# An antibody Fv against the acyl carrier protein AcpK

AcpK is a bacterial acyl carrier protein involved in polyketide biosynthesis. The site considered here is an acidic helical surface with exposed hydrophobic side chains, bordered by loops.

Target sequence: MKREEILPLIHEAIVEVLPELDGHDFQETDSLDALGANSMDRAEIVMIVLEAMNLEIPLVDTFGPQNLGELARHLADKTAVAR

Starting Fv: VH: QVQLVQSGAEVKKPGSSVKVSCKASGYTFKTYSLHWVRQAPGQGLEWIGYILPKYGYAEYNQKFKDKATITADESTNTAYMELSSLRSEDTAVYYCARRRGGLGYWGQGTLVTVSS VL: DIQMTQSPSTLSASVGDRVTITCSASSSVSYIHWYQQKPGKAPKLLIYTTDKLQSGVPARFSGSGSGTEFTLTISSLQPDDFATYYCHQTRRLPWTFGQGTKVEVK

This is the structural model for those sequences.
Amino acid sequence: MKREEILPLIHEAIVEVLPELDGHDFQETDSLDALGANSMDRAEIVMIVLEAMNLEIPLVDTFGPQNLGELARHLADKTAVAR
Amino acid sequence: QVQLVQSGAEVKKPGSSVKVSCKASGYTFKTYSLHWVRQAPGQGLEWIGYILPKYGYAEYNQKFKDKATITADESTNTAYMELSSLRSEDTAVYYCARRRGGLGYWGQGTLVTVSS
Amino acid sequence: DIQMTQSPSTLSASVGDRVTITCSASSSVSYIHWYQQKPGKAPKLLIYTTDKLQSGVPARFSGSGSGTEFTLTISSLQPDDFATYYCHQTRRLPWTFGQGTKVEVK
């Protein structure tokens, strides 16, 4: 799955967890913390994205990215390894 | 429709433990956090903690970290909360709840009474 | 922990009154949620994300605020609205509720 396909999944998951961001113009440089997500929100957002990607990896393997673009690239790289 | 159905009321002696269940239906149980909230008689609401059922990962309000243990069973769509070393101040109604924005879906509550 | 303080703790009102309940946070939060609770019942979400009405909640309920100061307003109090109201922050763990505001018959 490519980064460009994952970004919309991330945006949809953010709105599912933080509905106040519905209609927000997300930038790849946005961070989840700056958007108002705490650690539980982040975990839930990532869980929703992983489920939509049908990707089974430990939550700890999703740590490291500091913005939405980095998260999408990180998860895209994980689909290449999981093959 | 989302539904959370809790186990029935419990009367317990000090020093014992209790396990409250919360059976979920109407949504993908494993994908969303499930929360526990308590209300002592005549008191307000206190958040206890949550679980991510997919991973079995739970986090606790520090106040309850040595009191409560939250678990989930994906095969039965049921979350559990065990309260240990019960004392009279643990007497309360215990709610499970699911987040959608705020806590949009609540169980009916389980009264746990601790008395000698 | 973020302390949530509601004012007033108890409010006496009559049917038809405009009722305002305030909620103050000890540090800035992005938004809060409001719940209504009647005796013997689970809390019911009224307003999420400061100003968004939950499905099935009457339009006489509204919310506003930002930062540390938030309000719940009932434009014309109805008999069904005598209850206890709680504010709730979900910005930081542990999640915390206000101590509650009881709205009772004058």

Every structure and binding effect described here is predicted by computation, not measured. Numbering is sequential along each chain. Antibody residues are marked heavy or light, and all others belong to AcpK. Each mutant is made from, and compared with, the best design so far, called the template.

## The Met40 patch and the Glu51 edge

The first mutant changes light leucine 93, which rests against Met40, to threonine. Computed binding stays about level, and the template is kept. The threonine has no lasting contact with AcpK, so the leucine's contribution appears dispensable here.

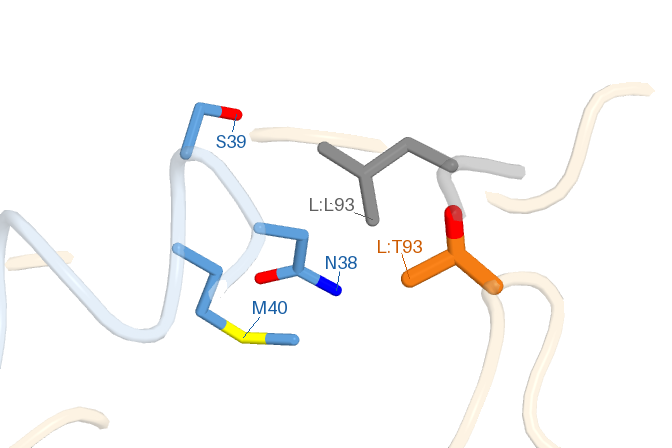
Light leucine 93 to threonine beside Asn38, Ser39 and Met40, with the old side chain gray, the new one orange and target residues blue. Dashes in these pictures mark polar contacts in a single prediction; the text follows the consensus of the predictions, so the two can differ.

The next pairs heavy threonine 31 to tyrosine with heavy tyrosine 50 to valine. The threonine grazes Glu44, Met47, Ile48 and Glu51, while the tyrosine lies against Met40. Computed binding hardly moves, so neither change is retained. Heavy Tyr31 meets Glu51 and hydrogen-bonds to Glu56, and heavy Val50 still reaches Met40. Heavy Lys54 gains a salt bridge to Glu56 as heavy Lys30 loses one to Glu51, so gains and losses may cancel.

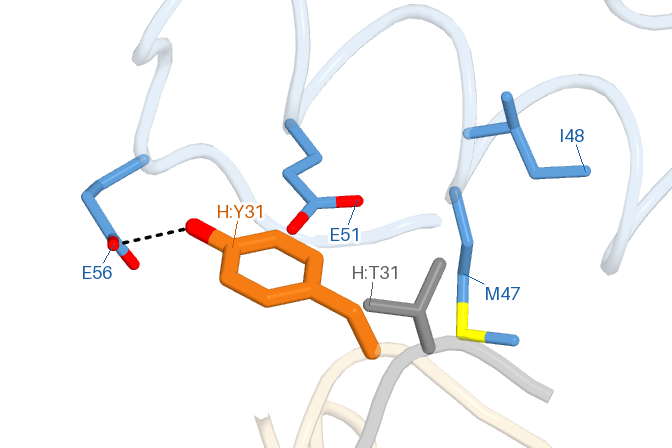
Heavy threonine 31 to tyrosine, with Met47, Ile48, Glu51 and Glu56.

Heavy lysine 54 to arginine alters a residue that only brushes Met47, Glu51 and Leu55. Computed binding goes up, and this mutant becomes the template. The arginine lies along Met47 and Leu50, forms salt bridges with Glu51 and Glu56, and hydrogen-bonds to the Leu55 backbone. Since the charge is unchanged, the gain probably comes from the broad guanidinium group, which can engage several oxygens at once.

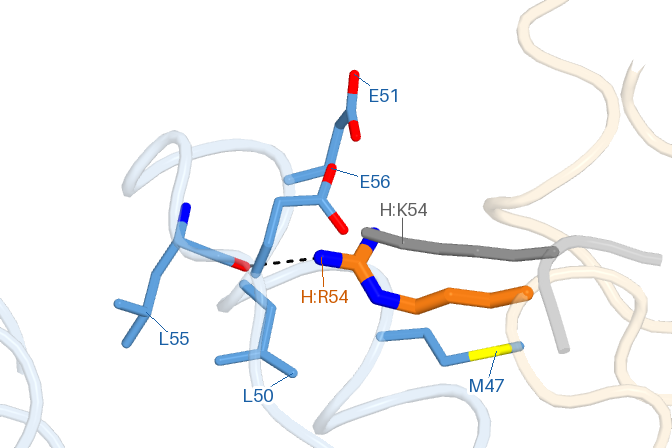
Heavy lysine 54 to arginine among Met47, Leu50, Glu51, Leu55 and Glu56.

Heavy arginine 54 to tyrosine, at the center of that network, is combined with heavy serine 33 to arginine, where the serine hydrogen-bonds to Glu44. Computed binding goes down sharply, and no reliable complex is predicted. Tyrosine cannot form salt bridges, and arginine may be too large for the serine's place, but the two effects cannot be separated.

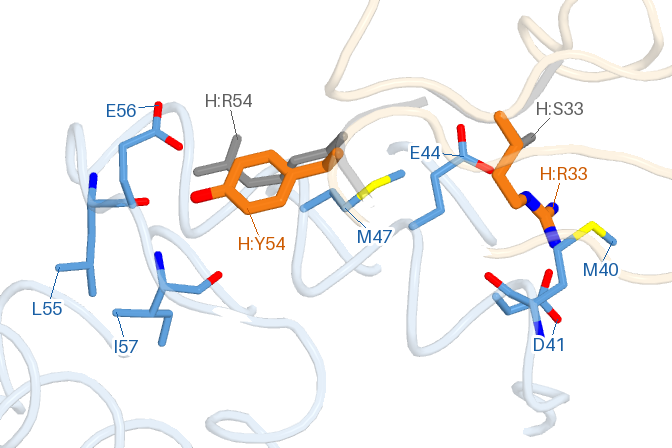
Heavy arginine 54 to tyrosine and serine 33 to arginine, overlaid on the template's pose, with Met40, Asp41, Glu44, Met47, Leu55, Glu56 and Ile57.

## Around Met40 and the neighboring loops

Heavy histidine 35 to tyrosine comes with light arginine 91 to serine. The histidine contacts Met40, and the arginine in this template only skims Gly36 and Asn38. The pair sends computed binding down. Heavy Tyr35 still contacts Met40, and light Ser91 remains at the fringe of Asn38. Elsewhere, heavy Arg98 gains a salt bridge to Glu16 and light Tyr31 leaves Glu20, suggesting a small shift in fit.

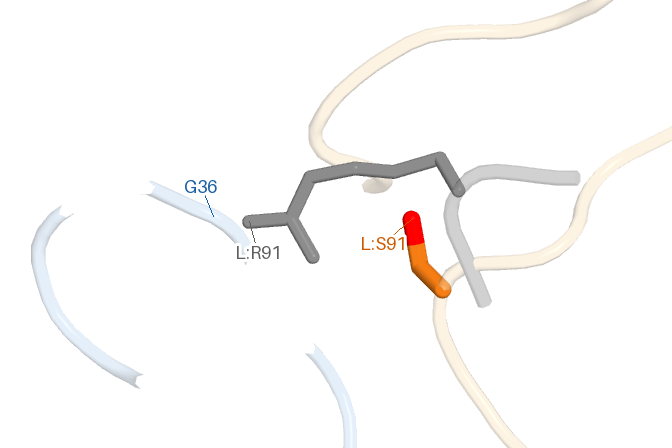
Light arginine 91 to serine near Gly36.

Another mutant changes heavy tyrosine 50 to serine and light tyrosine 31 to aspartate, replacing rings that lie on Met40 and Glu20, respectively. Computed binding goes down. The serine scarcely reaches Met40, and the aspartate puts a negative charge close to Glu20. Lost packing and repulsion could each outweigh a new salt bridge between light Arg91 and Glu20.

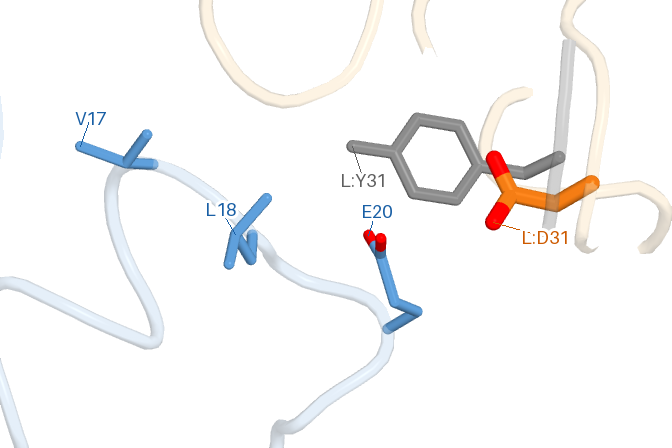
Light tyrosine 31 to aspartate, with Val17, Leu18 and Glu20.

Heavy tyrosine 50 to phenylalanine removes the hydroxyl from the ring on Met40. It is paired with light serine 30 to threonine, at a position with no stable target contact. Here computed binding goes down, although the phenylalanine still meets Met40 and the threonine stays clear of AcpK. The contacts do not explain the loss.

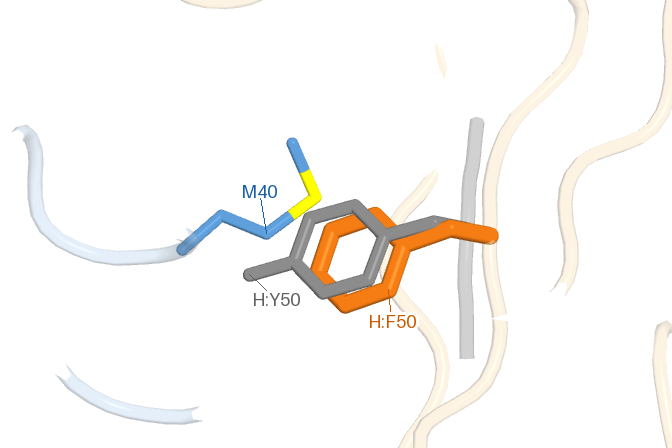
Heavy tyrosine 50 to phenylalanine beside Met40.

Light leucine 93 to asparagine revisits the leucine on Met40. Computed binding goes down, and the template stands. The asparagine makes no lasting target contact, and the contacts around Glu16, Glu20 and Glu51 rearrange. Threonine also gave up Met40, without penalty in the earlier template, so that loss alone is an insufficient explanation.

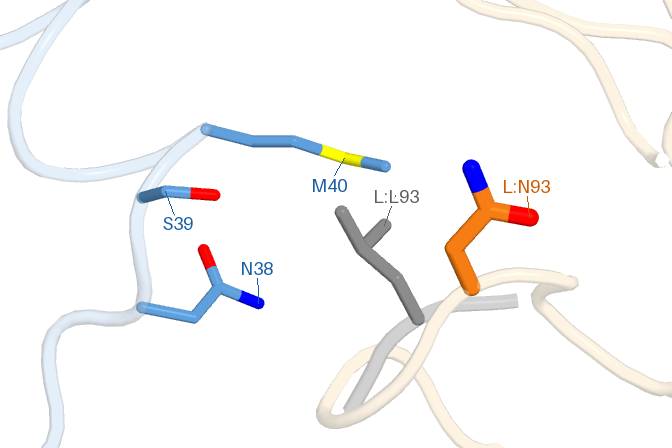
Light leucine 93 to asparagine near Asn38, Ser39 and Met40.

## The helical face from Met40 to Glu51

Heavy tyrosine 32 to tryptophan and heavy leucine 52 to phenylalanine enlarge two side chains together. The tyrosine lies against Glu16 and Ile48 and hydrogen-bonds to Glu16, while the leucine sits on Met47. The result is that computed binding goes down steeply. The tryptophan spreads over Glu16, Val17, Glu44 and Ile48 but loses the hydrogen bond. The phenylalanine touches Met40, Ala43, Glu44 and Met47. Light Tyr31 and light Leu93 lose their packing, so the added bulk may be displacing other parts of the interface.

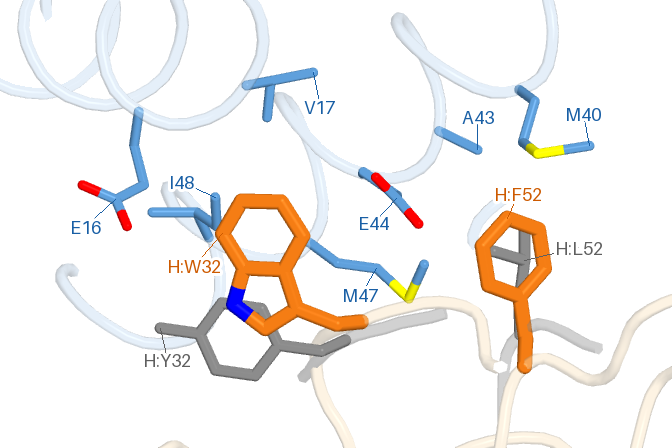
Heavy tyrosine 32 to tryptophan and leucine 52 to phenylalanine, with Glu16, Val17, Met40, Ala43, Glu44, Met47 and Ile48.

Heavy histidine 35 to tyrosine is next made alone, again at the contact with Met40. Computed binding goes down, so this change needs no accompanying one to cause a loss. As before, the tyrosine keeps Met40 while light Tyr31 comes away from Glu20. The larger ring probably disturbs how the Fv is seated.

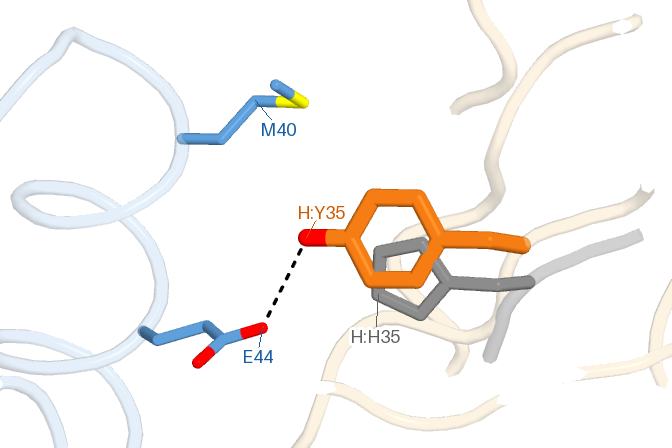
Heavy histidine 35 to tyrosine, with Met40 and Glu44.

Heavy threonine 31 to methionine is joined by light arginine 91 to phenylalanine. The threonine now rests on Ile48 and Glu51, and the arginine is marginal to Gly36 and Asn38. Computed binding goes down by a wide margin, leaving no trustworthy pose to inspect. Both changes put hydrophobic groups by polar surface, but neither can be singled out.

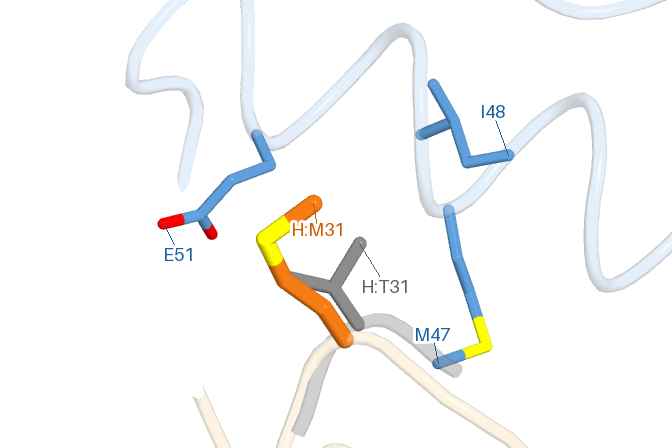
Heavy threonine 31 to methionine beside Met47, Ile48 and Glu51.

Heavy leucine 52 to valine shortens the side chain on Met47. With this one change, computed binding goes down severely and the pose becomes uncertain. Valine is also hydrophobic, so leucine's length and shape probably matter for covering the methionine.

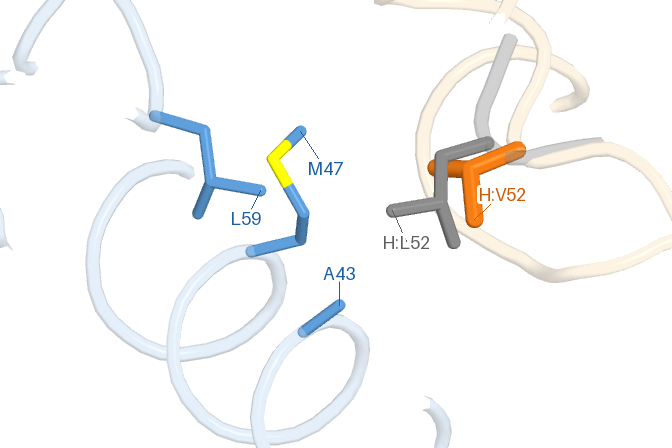
Heavy leucine 52 to valine, with Ala43, Met47 and Leu59.

Heavy leucine 52 to isoleucine, at the same Met47 contact, accompanies heavy arginine 99 to tyrosine. The arginine forms salt bridges with Asp41 and Glu44 and hydrogen-bonds to the Val17 backbone. Computed binding goes down. The isoleucine contacts Glu44 and Met47, while the tyrosine lies on Met40 and hydrogen-bonds to Asn38. Losing the salt bridges is a plausible cause, though isoleucine's different branching may contribute.

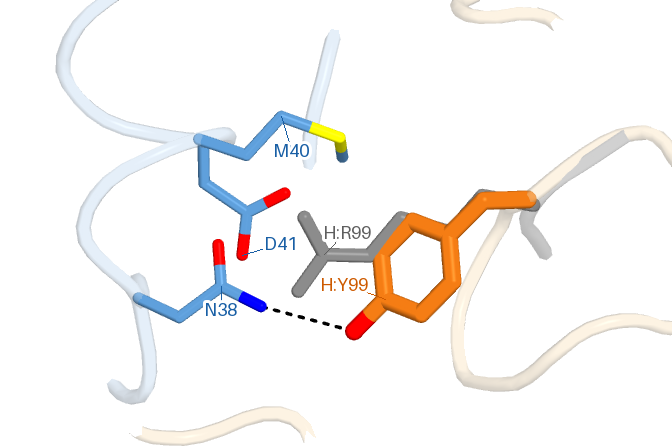
Heavy arginine 99 to tyrosine, with the template overlaid on the mutant's pose, near Asn38, Met40 and Asp41.

A further mutant combines heavy serine 33 to asparagine, at the hydrogen bond to Glu44, with heavy leucine 52 to tyrosine, over Met47. Computed binding goes a long way down. The asparagine touches Glu44 without the hydrogen bond, and the tyrosine meets Ala43 and Met47. Either change could be responsible, though every mutant lacking heavy Leu52 has fared worse.

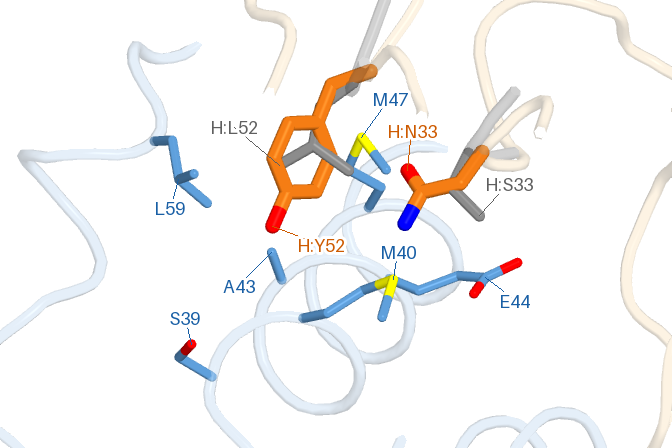
Heavy leucine 52 to tyrosine and serine 33 to asparagine, with Ser39, Met40, Ala43, Glu44, Met47 and Leu59.

## The acidic margins and Ile48

Heavy arginine 54 to glycine removes the side chain that spans Met47, Leu50, Glu51, Leu55 and Glu56. Computed binding goes down. The glycine makes only glancing contact with Met47, and heavy Lys30 loses its salt bridge to Glu56. This supports the inference that the arginine's own contacts help hold this edge.

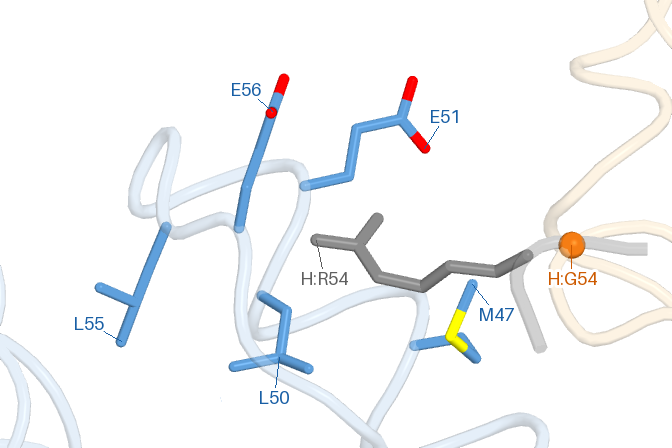
Heavy arginine 54 to glycine, with Met47, Leu50, Glu51, Leu55 and Glu56.

Heavy tyrosine 32 to leucine replaces the ring between Glu16 and Ile48, together with light arginine 91 to phenylalanine at the fringe of Gly36 and Asn38. Down goes computed binding, and the template is unchanged. The leucine contacts Glu44 and Ile48 but not Glu16, while the phenylalanine just grazes Asn38. The tryptophan mutant also lacked the hydrogen bond from heavy position 32 to Glu16, which hints at its value, though neither change was made alone.

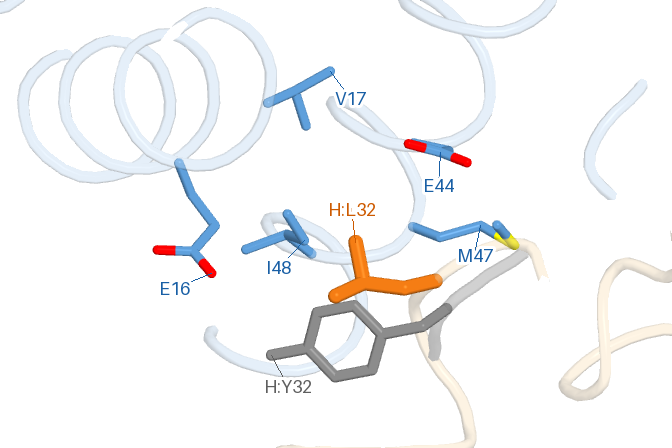
Heavy tyrosine 32 to leucine, with Glu16, Val17, Glu44, Met47 and Ile48.

Heavy lysine 30 to arginine is paired with light tryptophan 95 to leucine. The lysine forms a salt bridge with Glu56, and the tryptophan lies against Met40. Computed binding goes up substantially, and both changes enter the template. The arginine bridges Glu51 as well as Glu56, echoing heavy Arg54. The leucine keeps the Met40 contact with less bulk, and backbone hydrogen bonds form from heavy Ser33 to Glu44 and from light Thr90 to Asn38. Better charge pairing, easier seating or both may be at work.

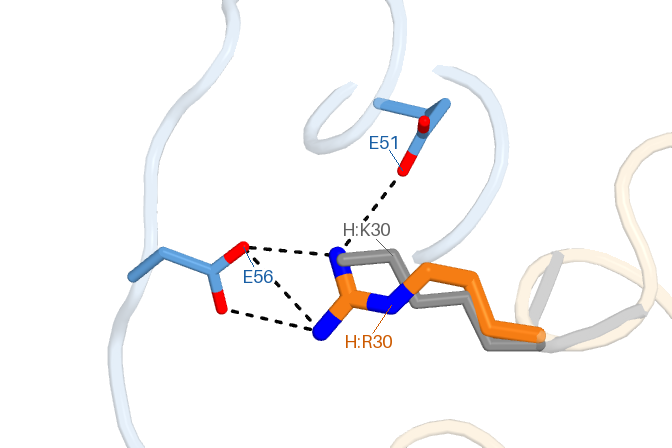
Heavy lysine 30 to arginine beside Glu51 and Glu56.

Heavy threonine 31 to serine trims a side chain on Ile48, while light threonine 90 to aspartate alters a residue whose backbone hydrogen-bonds to Asn38. Computed binding goes up, and the pair is carried forward. Both new residues keep their predecessors' contacts. Elsewhere, heavy Arg100 now engages the side chain and backbone of Glu16, and light Tyr31 hydrogen-bonds to Glu20. The benefit therefore seems indirect and cannot be assigned to either change.

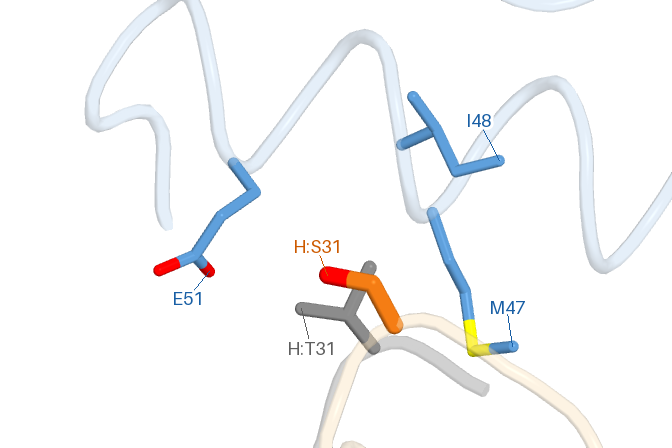
Heavy threonine 31 to serine, with Met47, Ile48 and Glu51.

## The whole interface

This last template is the best design, with a confidently modelled interface and computed binding far above that of the starting Fv. Its new residues are heavy Arg30, Ser31 and Arg54, and light Asp90 and Leu95.

Final Fv: VH: QVQLVQSGAEVKKPGSSVKVSCKASGYTFRSYSLHWVRQAPGQGLEWIGYILPRYGYAEYNQKFKDKATITADESTNTAYMELSSLRSEDTAVYYCARRRGGLGYWGQGTLVTVSS VL: DIQMTQSPSTLSASVGDRVTITCSASSSVSYIHWYQQKPGKAPKLLIYTTDKLQSGVPARFSGSGSGTEFTLTISSLQPDDFATYYCHQDRRLPLTFGQGTKVEVK

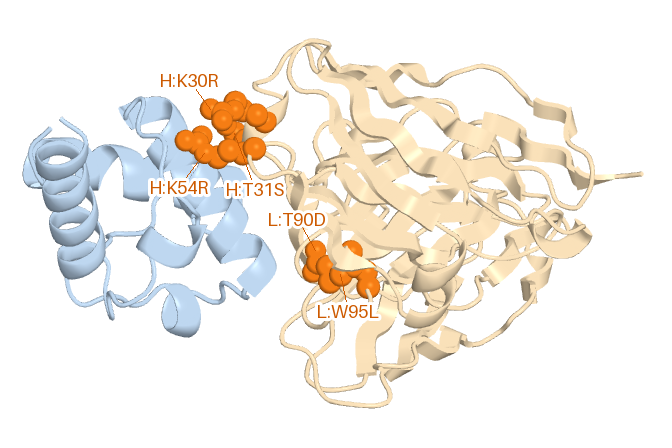
The final complex, with AcpK pale blue, the Fv pale orange and side chains that differ from the start as orange spheres.

The predictions favor closely fitted hydrophobic contacts surrounded by positive charge. Arginines at heavy 30 and 54 pair with Glu51 and Glu56, with the clearest evidence at 54. Heavy Arg99 serves Asp41 and Glu44, and heavy Arg98 and Arg100 meet Glu16.

On the hydrophobic surface, the predictions favor leucine at heavy 52 over Met47, beside heavy Tyr55, which is never varied. Around Met40 they favor keeping heavy His35 and Tyr50, with leucine suitable at light 95. Hydroxyl groups complete the fit: heavy Tyr32 bonds to Glu16, the small heavy Ser33 to Glu44, and light Tyr31 to Glu20.

The clearest changes to avoid are shortening heavy Leu52, enlarging heavy His35 to tyrosine and stripping away heavy Arg54. Paired changes also caution against extra bulk at heavy 32, 33 and 52, and against a carboxylate facing Glu20. On this surface, a side chain that touches more of AcpK does not necessarily improve predicted binding.